# Shaping a minibinder against a fungal HPt domain

The target, a fungal HPt domain-containing protein or one domain of it: MTTFDQLLDMDDEDDHGFSFSIVSNYFEQAEATFKEMDTALNKGDLSELSRLGHFLKGSSAAIGLSKVKKTCERIQNIGNRQDGEERLTEAEALKRIESLLEQVKEEYAEAEAHLKSIYEEAR

The starting 91-residue minibinder: SPSPREEEKDDLLDALRFFPRVVDAIRKMTSEQLRRFIRIPVRVVFEDDDDLEDIVDALYAIFLDFIHNGDKSFEELFDDVTDVIDEALDQ

The predicted pose of the binder on its target:
């Protein structure tokens, strides 16, 4: 049973308001965070990108979006100029985060569509 | 690289960092709904542990206090949460 399935199972039989409120809050936070990441990337602010990656990693873990979580973790680590065992220059880190930000936005869009379809179907 | 148990702990702590961010939703929950919400990530690490419900109860008290009093920062809240999980893992 996935993390998201367990979230849905906490709702009463005919009332998904509880889990929907949690998931809707996540969507708002994620979209705001992507805008903040765009701003931080334009400023070259690696420390802020790391903080934002860590923030969204935790939120994504809580609702079971493992792809988004893993990409956010990479952003967090690369914002600290680390990619696995590789130490990065500031320029290398910013270039990789630019690509990862595009990737995570695509992963998020797919997940958002999927989760919204679940709630529409459960009506 | 971290062991599977250490990775499960890290995932648990990351998931619990989300809870204070959905305070408005949590305020609408019954006591039992909040316990169920907490139990989801906790049982991944402590599924067959005799102390599972004690861990859930301790976390419940911490989150309930955070919701109603509002005096703690997220960092202070998370320090308390981490202490509960670390103590549970030492047992």
């Amino acid at each position: 049973m996935t993390t998201f399935d367990q979230l849905l199972d906490m709702d009463d039989e005919d009332d998904h308001g509880f889990s929907f409120s949690i998931v809707s809050n996540y969507f708002e936070q994620a979209e705001a965070t992507f805008k903040e990441m765009d701003t931080a990337l334009n400023k070259g602010d690696l420390s802020e990108l790391s903080r934002l990656g860590h923030f969204l990693k935790g939120s994504s873990a809580a609702i079971g979006l493992s792809k988004v979580k893993k990409t956010c973790e990479r952003i967090q680590n690369i914002g600290n100029r680390q990619d696995g065992e590789e130490r990065l220059t500031e320029a290398e880190a910013l270039k990789r985060i630019e690509s990862l930000l595009e990737q995570v936005k695509e992963e998020y869009a797919e997940a958002e569509a999927h989760l919204k379809s679940i709630y529409e179907e459960a009506r | 690289s971290p062991s599977p148990r250490e990775e499960e702990k890290d995932d648990l702590l990351d998931a619990l960092r989300f809870f204070p961010r959905v305070v408005d939703a949590i305020r609408k929950m019954t006591s039992e709904q909040l316990r169920r919400f907490i139990r989801i990530p906790v049982r991944v690490v402590f599924e067959d542990d005799d102390d599972l419900e004690d861990i859930v109860d301790a976390l419940y008290a911490i989150f309930l206090d955070f919701i109603h009093n509002g005096d703690k920062s997220f960092e202070e809240l998370f320090d308390d949460v981490t202490d509960v999980i670390d103590e549970a893992l030492d047992q």

The site is helical. Target Leu7, Met10, Phe18, Ile22, Tyr26 and Ala62 offer nonpolar surface, alongside polar residues such as Gln29, His54 and Lys57. The binder meets it with its first two helices and the loop between them. All structures and outcomes here are predicted, and none is measured. Each design is compared with the parent sequence, meaning the best one so far.

## The nonpolar surface around target Ile22

What does p.Phe37Leu do in binder helix 2? The predicted effect is negative. The phenylalanine rests against target Leu7, Met10 and Ile22, and a smaller leucine may not span that patch. The new complex cannot be modelled reliably, so its contacts are unknown.

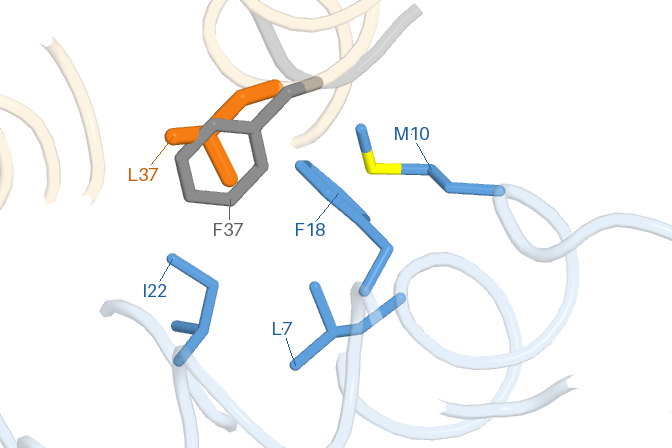
Replacement p.Phe37Leu near target Leu7, Met10, Phe18 and Ile22, with the old side chain gray, the new one orange and the target's residues blue. Each close-up shows one of several predicted models, with close polar atoms joined by dashes; the discussion ignores those that don't recur across predictions.

How does p.Phe18Leu fare in helix 1? It brings a large predicted loss. Binder Phe18 nestles among target Ile22, Tyr26, Ser59 and Ala62, whereas the leucine design has no dependable placement. Hydrophobicity alone seems insufficient without the ring's size and shape.

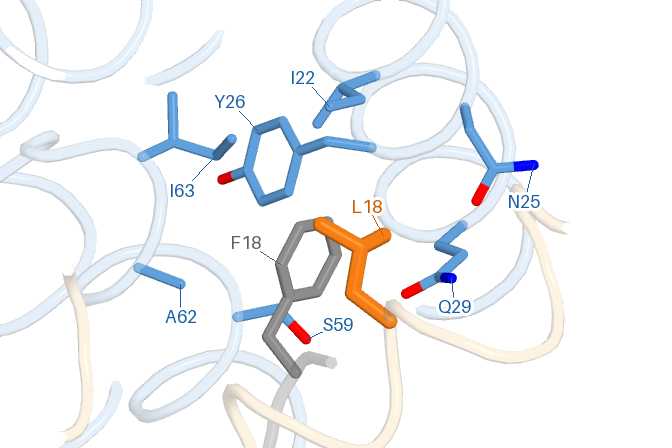
Replacement p.Phe18Leu near target Ile22, Tyr26, Ser59 and Ala62.

And p.Phe18Asp at the same position? This design is far inferior by the score, and its placement is also uncertain. Aspartate removes the ring and would put a charge in largely nonpolar surroundings, both plausible costs.

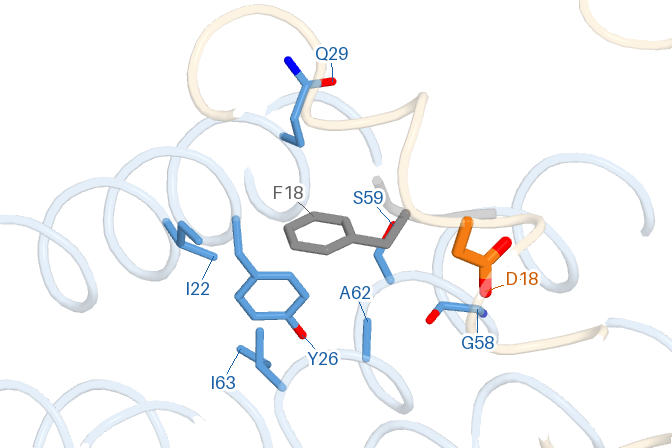
Replacement p.Phe18Asp near target Ile22, Tyr26, Ser59 and Ala62.

What follows from p.Met29Leu in the binder's loop? It outperforms in silico and becomes the parent sequence. Methionine touches target Phe18 and Ile22, while leucine touches Phe18 and Met10. Binder Ile26 also reaches target Phe18, although binder Phe37 leaves target Ile22 and binder Arg21 loses its hydrogen bond to the backbone of target Phe55. The branched side chain may seat the loop more snugly.

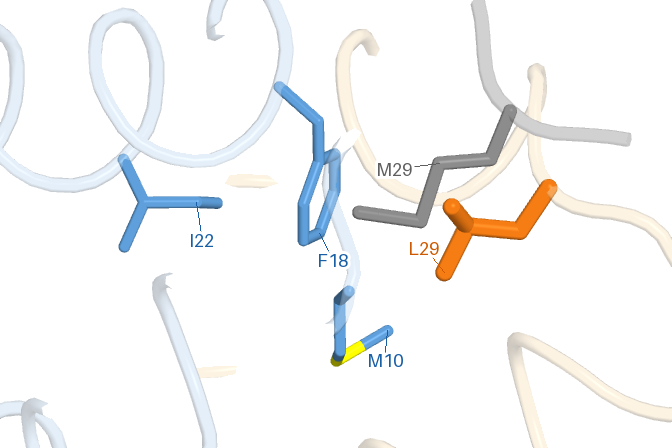
Replacement p.Met29Leu near target Met10, Phe18 and Ile22.

## Helix 1 and the target's polar rim

Does p.Asp14Glu change anything? The score is essentially level, so the parent sequence stays. Binder Asp14 hydrogen-bonds to target His54 and forms a salt bridge with Lys57. The longer glutamate merely leans on His54, and the contacts do not explain why this costs so little.

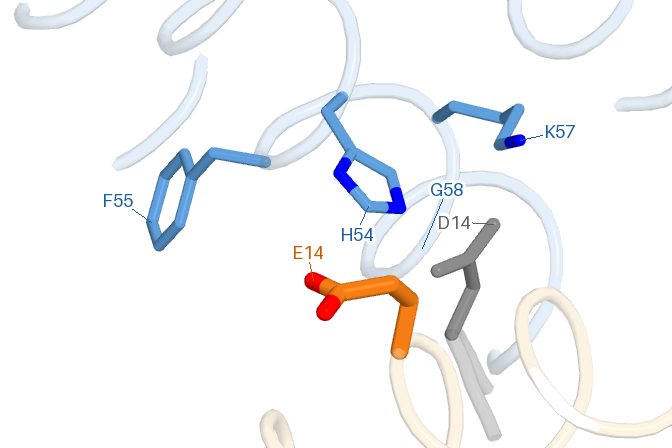
Replacement p.Asp14Glu near target His54 and Lys57.

What about p.Ala25Tyr + p.Arg36His, one in each contacting helix? The predicted effect is strongly negative. In the parent sequence, binder Ala25 touches target Phe18, while binder Arg36 lies on target Met10 and hydrogen-bonds to the backbone of Asp9. The new design yields no trustworthy arrangement. Tyrosine may crowd the interface, but the two replacements cannot be separated.

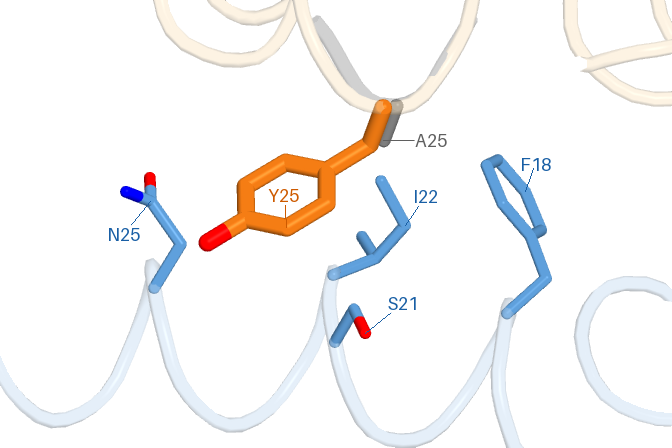
Replacement p.Ala25Tyr near target Phe18, Ser21, Ile22 and Asn25.

How does p.Arg21Thr compare? It gives a predicted gain and is carried forward. Arginine lies against target Gln29 and Phe55, whereas threonine hydrogen-bonds to Gln29. A short polar side chain may make that bond with little loss of flexibility.

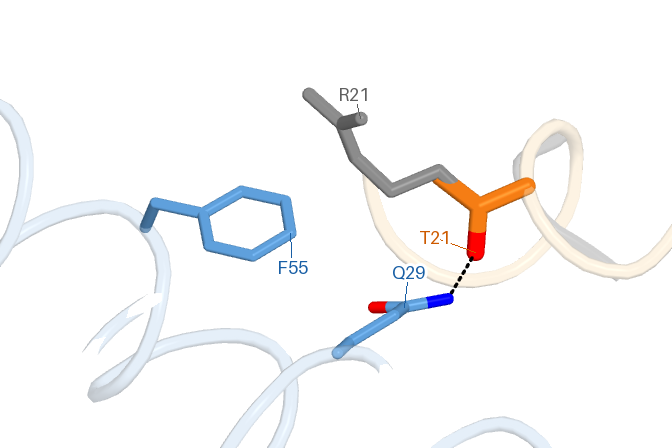
Replacement p.Arg21Thr near target Gln29 and Phe55.

What does p.Asp14Glu do on this new parent sequence? Here it underperforms in silico. Glutamate again gives up the bonds to target His54 and Lys57, resting on His54, Phe55 and Gly58. Binder Asp11 switches its salt bridge from target Lys69 to Lys57, binder Ala15 moves from target Ala62 to Gly58, and binder Ile40 gains target Leu7. The extra length may shift the helix, at a cost that depends on the surrounding sequence.

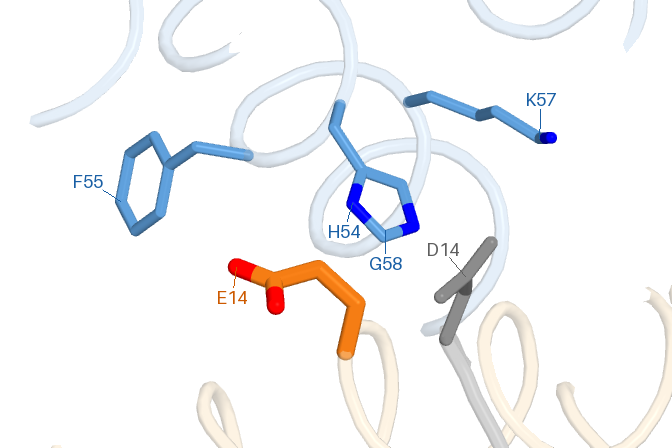
Replacement p.Asp14Glu near target His54, Phe55, Lys57 and Gly58.

Where does p.Val22Leu + p.Gln33Lys land? It scores far below the parent sequence. Leucine keeps valine's contacts with target Ile22 and Asn25. Glutamine only grazes target Met10, while lysine forms a salt bridge with target Asp12, but binder Ile26 loses target Phe18. The bulkier leucine might disturb nearby packing, though neither replacement is isolated.

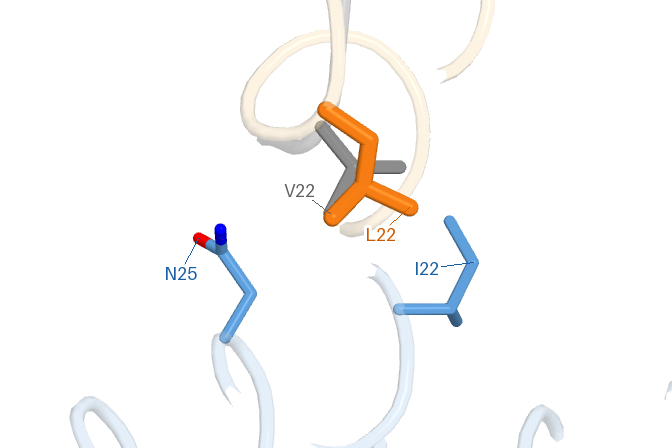
Replacement p.Val22Leu near target Ile22 and Asn25.

What happens with p.Asp14Leu? The result is a predicted loss. Leucine lies against target His54, Lys57 and Gly58, and binder Phe18 gains target Ile63. Leucine cannot form aspartate's hydrogen bond or salt bridge, however, and the added packing apparently does not compensate.

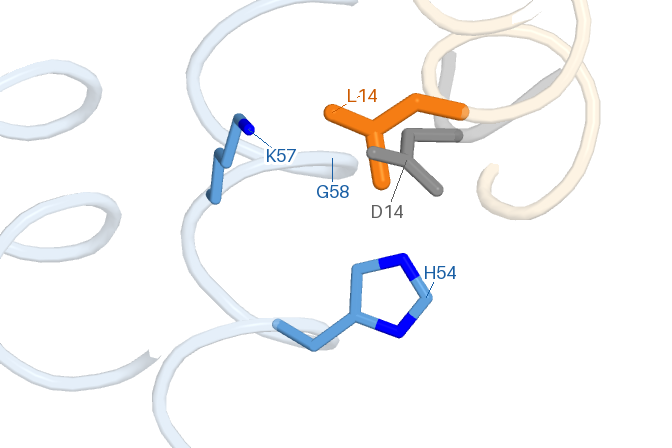
Replacement p.Asp14Leu near target His54, Lys57 and Gly58.

## The contact face of helix 1

How does p.Asp10Glu + p.Ala25Val perform? It is superior by the score, and both replacements are kept. Binder position 10 has no lasting target contact with either acid. At position 25, alanine only brushes target Phe18, Ser21 and Ile22, while valine packs against them, and binder Phe18 reaches target Ile63. Valine filling a small gap is the likelier explanation, but it is not tested alone.

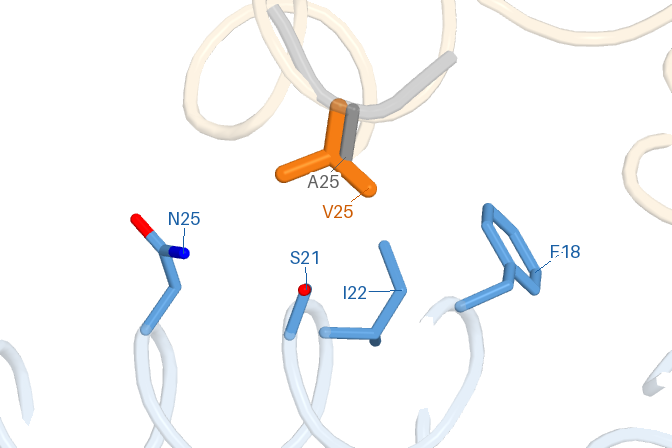
Replacement p.Ala25Val near target Phe18, Ser21 and Ile22.

What comes of p.Asp14Glu + p.Ala15Val? This design underperforms badly in silico. Glutamate touches target His54 but lacks aspartate's hydrogen bond to it and the salt bridge to Lys57. Binder position 15 moves from target Ala61 and Ala62 to Gly58 and Ala62. Branched valine may fit poorly against these small residues, though glutamate has already shown a cost of its own.

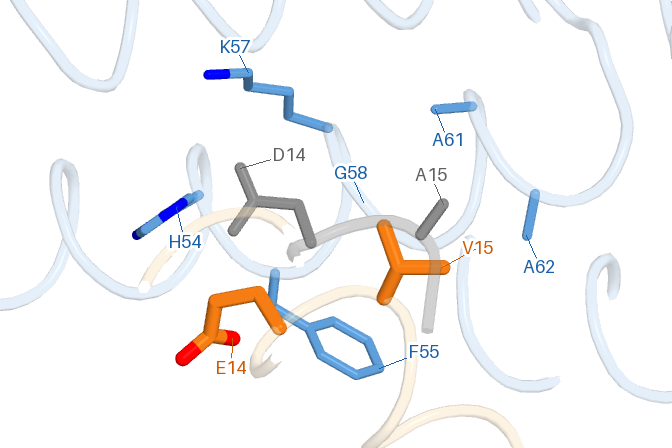
Replacements p.Asp14Glu + p.Ala15Val near target His54, Lys57, Gly58, Ala61 and Ala62.

What is the effect of p.Phe18Met + p.Gln33Glu? The predicted loss is large. Methionine retains target Ile22, Ser59, Ala62 and Ile63 but misses Tyr26, and binder Thr21 loses its bond to target Gln29. Binder position 33 only skims target Met10 either way. The missing ring is the probable cause, in keeping with the earlier single replacements of binder Phe18.

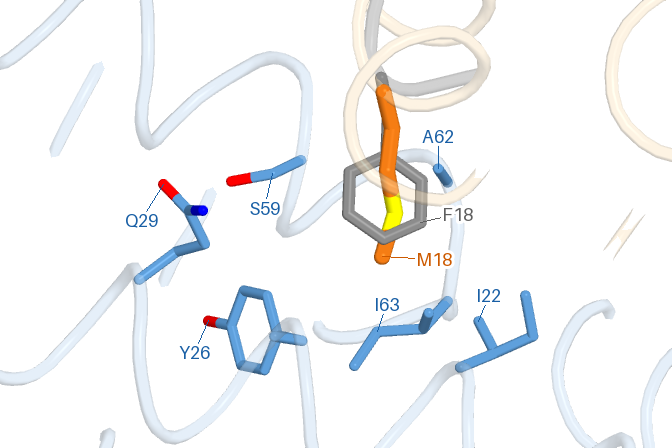
Replacement p.Phe18Met near target Ile22, Tyr26, Gln29 and Ala62.

How does p.Ala15Gln + p.Asp83Ala turn out? The predicted effect is positive, making this the parent sequence. Glutamine touches target Ala61 and Ala62, just as alanine does, and binder position 83, in helix 4, makes no persistent target contact. Glutamine may cover more surface, or alanine may stabilize its helix, but the contacts do not settle it.

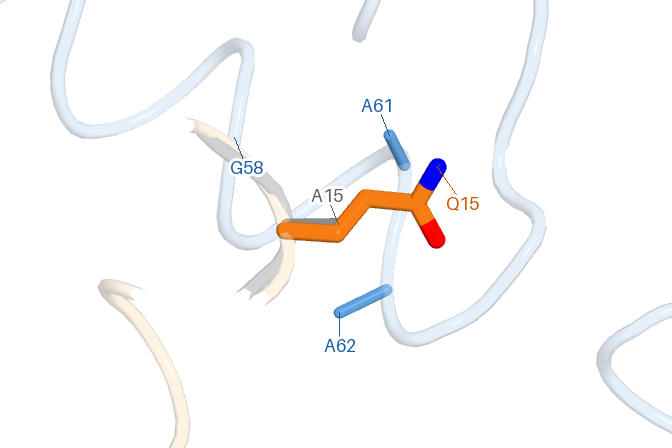
Replacement p.Ala15Gln near target Gly58, Ala61 and Ala62.

## Helix 2 and the outer surface

What does p.Arg36Asp do? Its predicted effect is neutral, and it is not adopted. Aspartate still touches target Met10 but lacks arginine's hydrogen bond to the backbone of Asp9. That bond and the positive charge appear dispensable, hinting that tyrosine accounts for the earlier loss with p.Ala25Tyr + p.Arg36His.

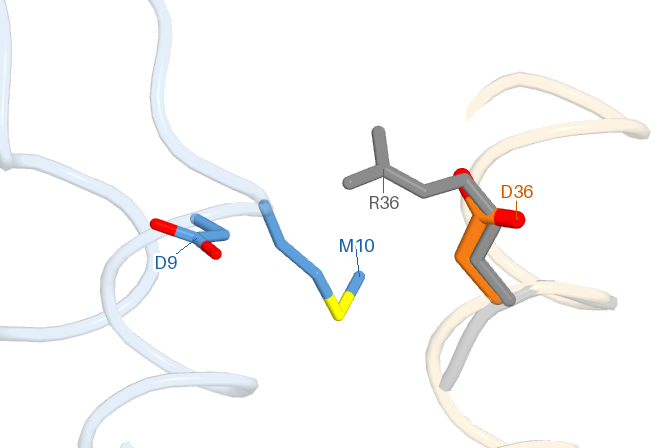
Replacement p.Arg36Asp near target Asp9 and Met10.

Does p.Ser73Thr, in a binder loop, make a difference? The design roughly ties with the parent sequence, which stays. Neither side chain holds a contact with the target, so the added methyl group probably leaves the interface undisturbed.

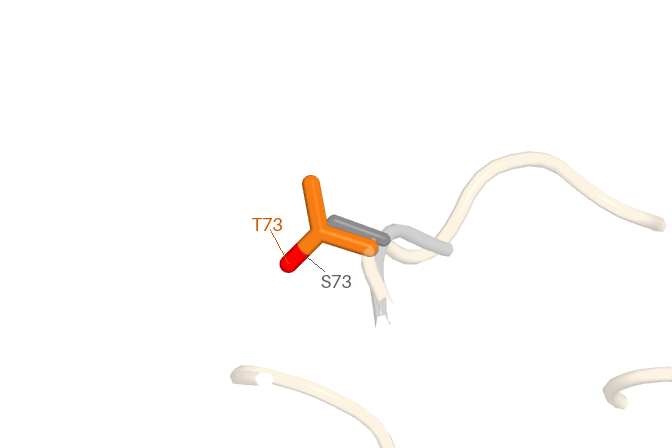
Replacement p.Ser73Thr, with no target residue close enough to be drawn.

And what of p.Gln33Lys + p.Pro41Gln? The pair is inferior by the score and is dropped. Lysine trades a glancing touch on target Met10 for a salt bridge with Asp12. Unlike proline, Gln41 reaches target Ala62, packing there and hydrogen-bonding to its backbone. Binder Asp14 also leans on target Lys57, but binder Asp11 comes close to target Glu73. Repulsion between those acids, or a helix reshaped without proline, may outweigh the new bonds.

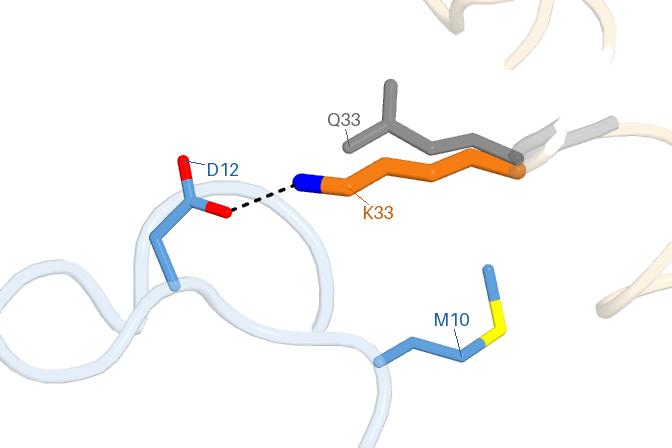
Replacement p.Gln33Lys near target Met10 and Asp12.

## The whole interface

The best design carries p.Asp10Glu + p.Ala15Gln + p.Arg21Thr + p.Ala25Val + p.Met29Leu + p.Asp83Ala. It is far superior to the start by the score, and its interface is modelled with confidence.

Its sequence: SPSPREEEKEDLLDQLRFFPTVVDVIRKLTSEQLRRFIRIPVRVVFEDDDDLEDIVDALYAIFLDFIHNGDKSFEELFDDVTAVIDEALDQ

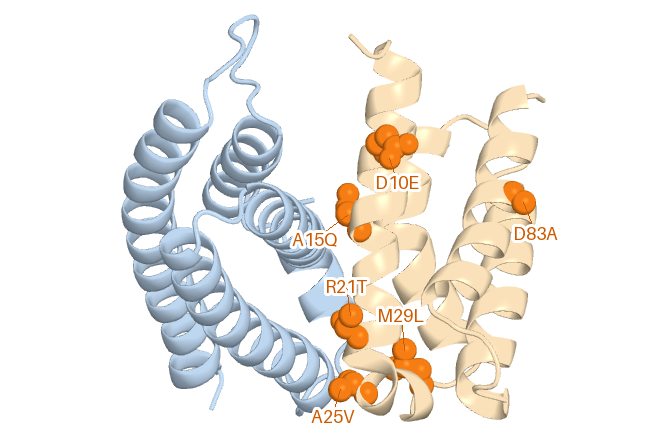
The final complex, with the target pale blue, the binder pale orange and side chains that differ from the start as orange spheres.

The predictions favor a nonpolar core built on binder Phe18, against target Ile22, Tyr26 and Ala62, and binder Phe37, against target Leu7, Met10 and Phe18. Around these rings they favor compact, branched side chains at binder positions 22, 25 and 29: valine, valine and leucine. At the rim, they favor Asp14 for target His54 and Lys57, and a short hydrogen-bonding Thr21 for target Gln29. Binder Gln15 is compatible with target Ala61 and Ala62, while binder position 36 tolerates charge reversal.

They argue against giving up either aromatic ring and against lengthening or neutralizing binder Asp14. With less certainty, since these replacements come in pairs, they also discourage leucine at binder position 22, tyrosine at 25 and valine at 15. Both designs with a salt bridge to target Asp12 score below their parent sequences, so an added bond at the edge is no guarantee of a predicted gain.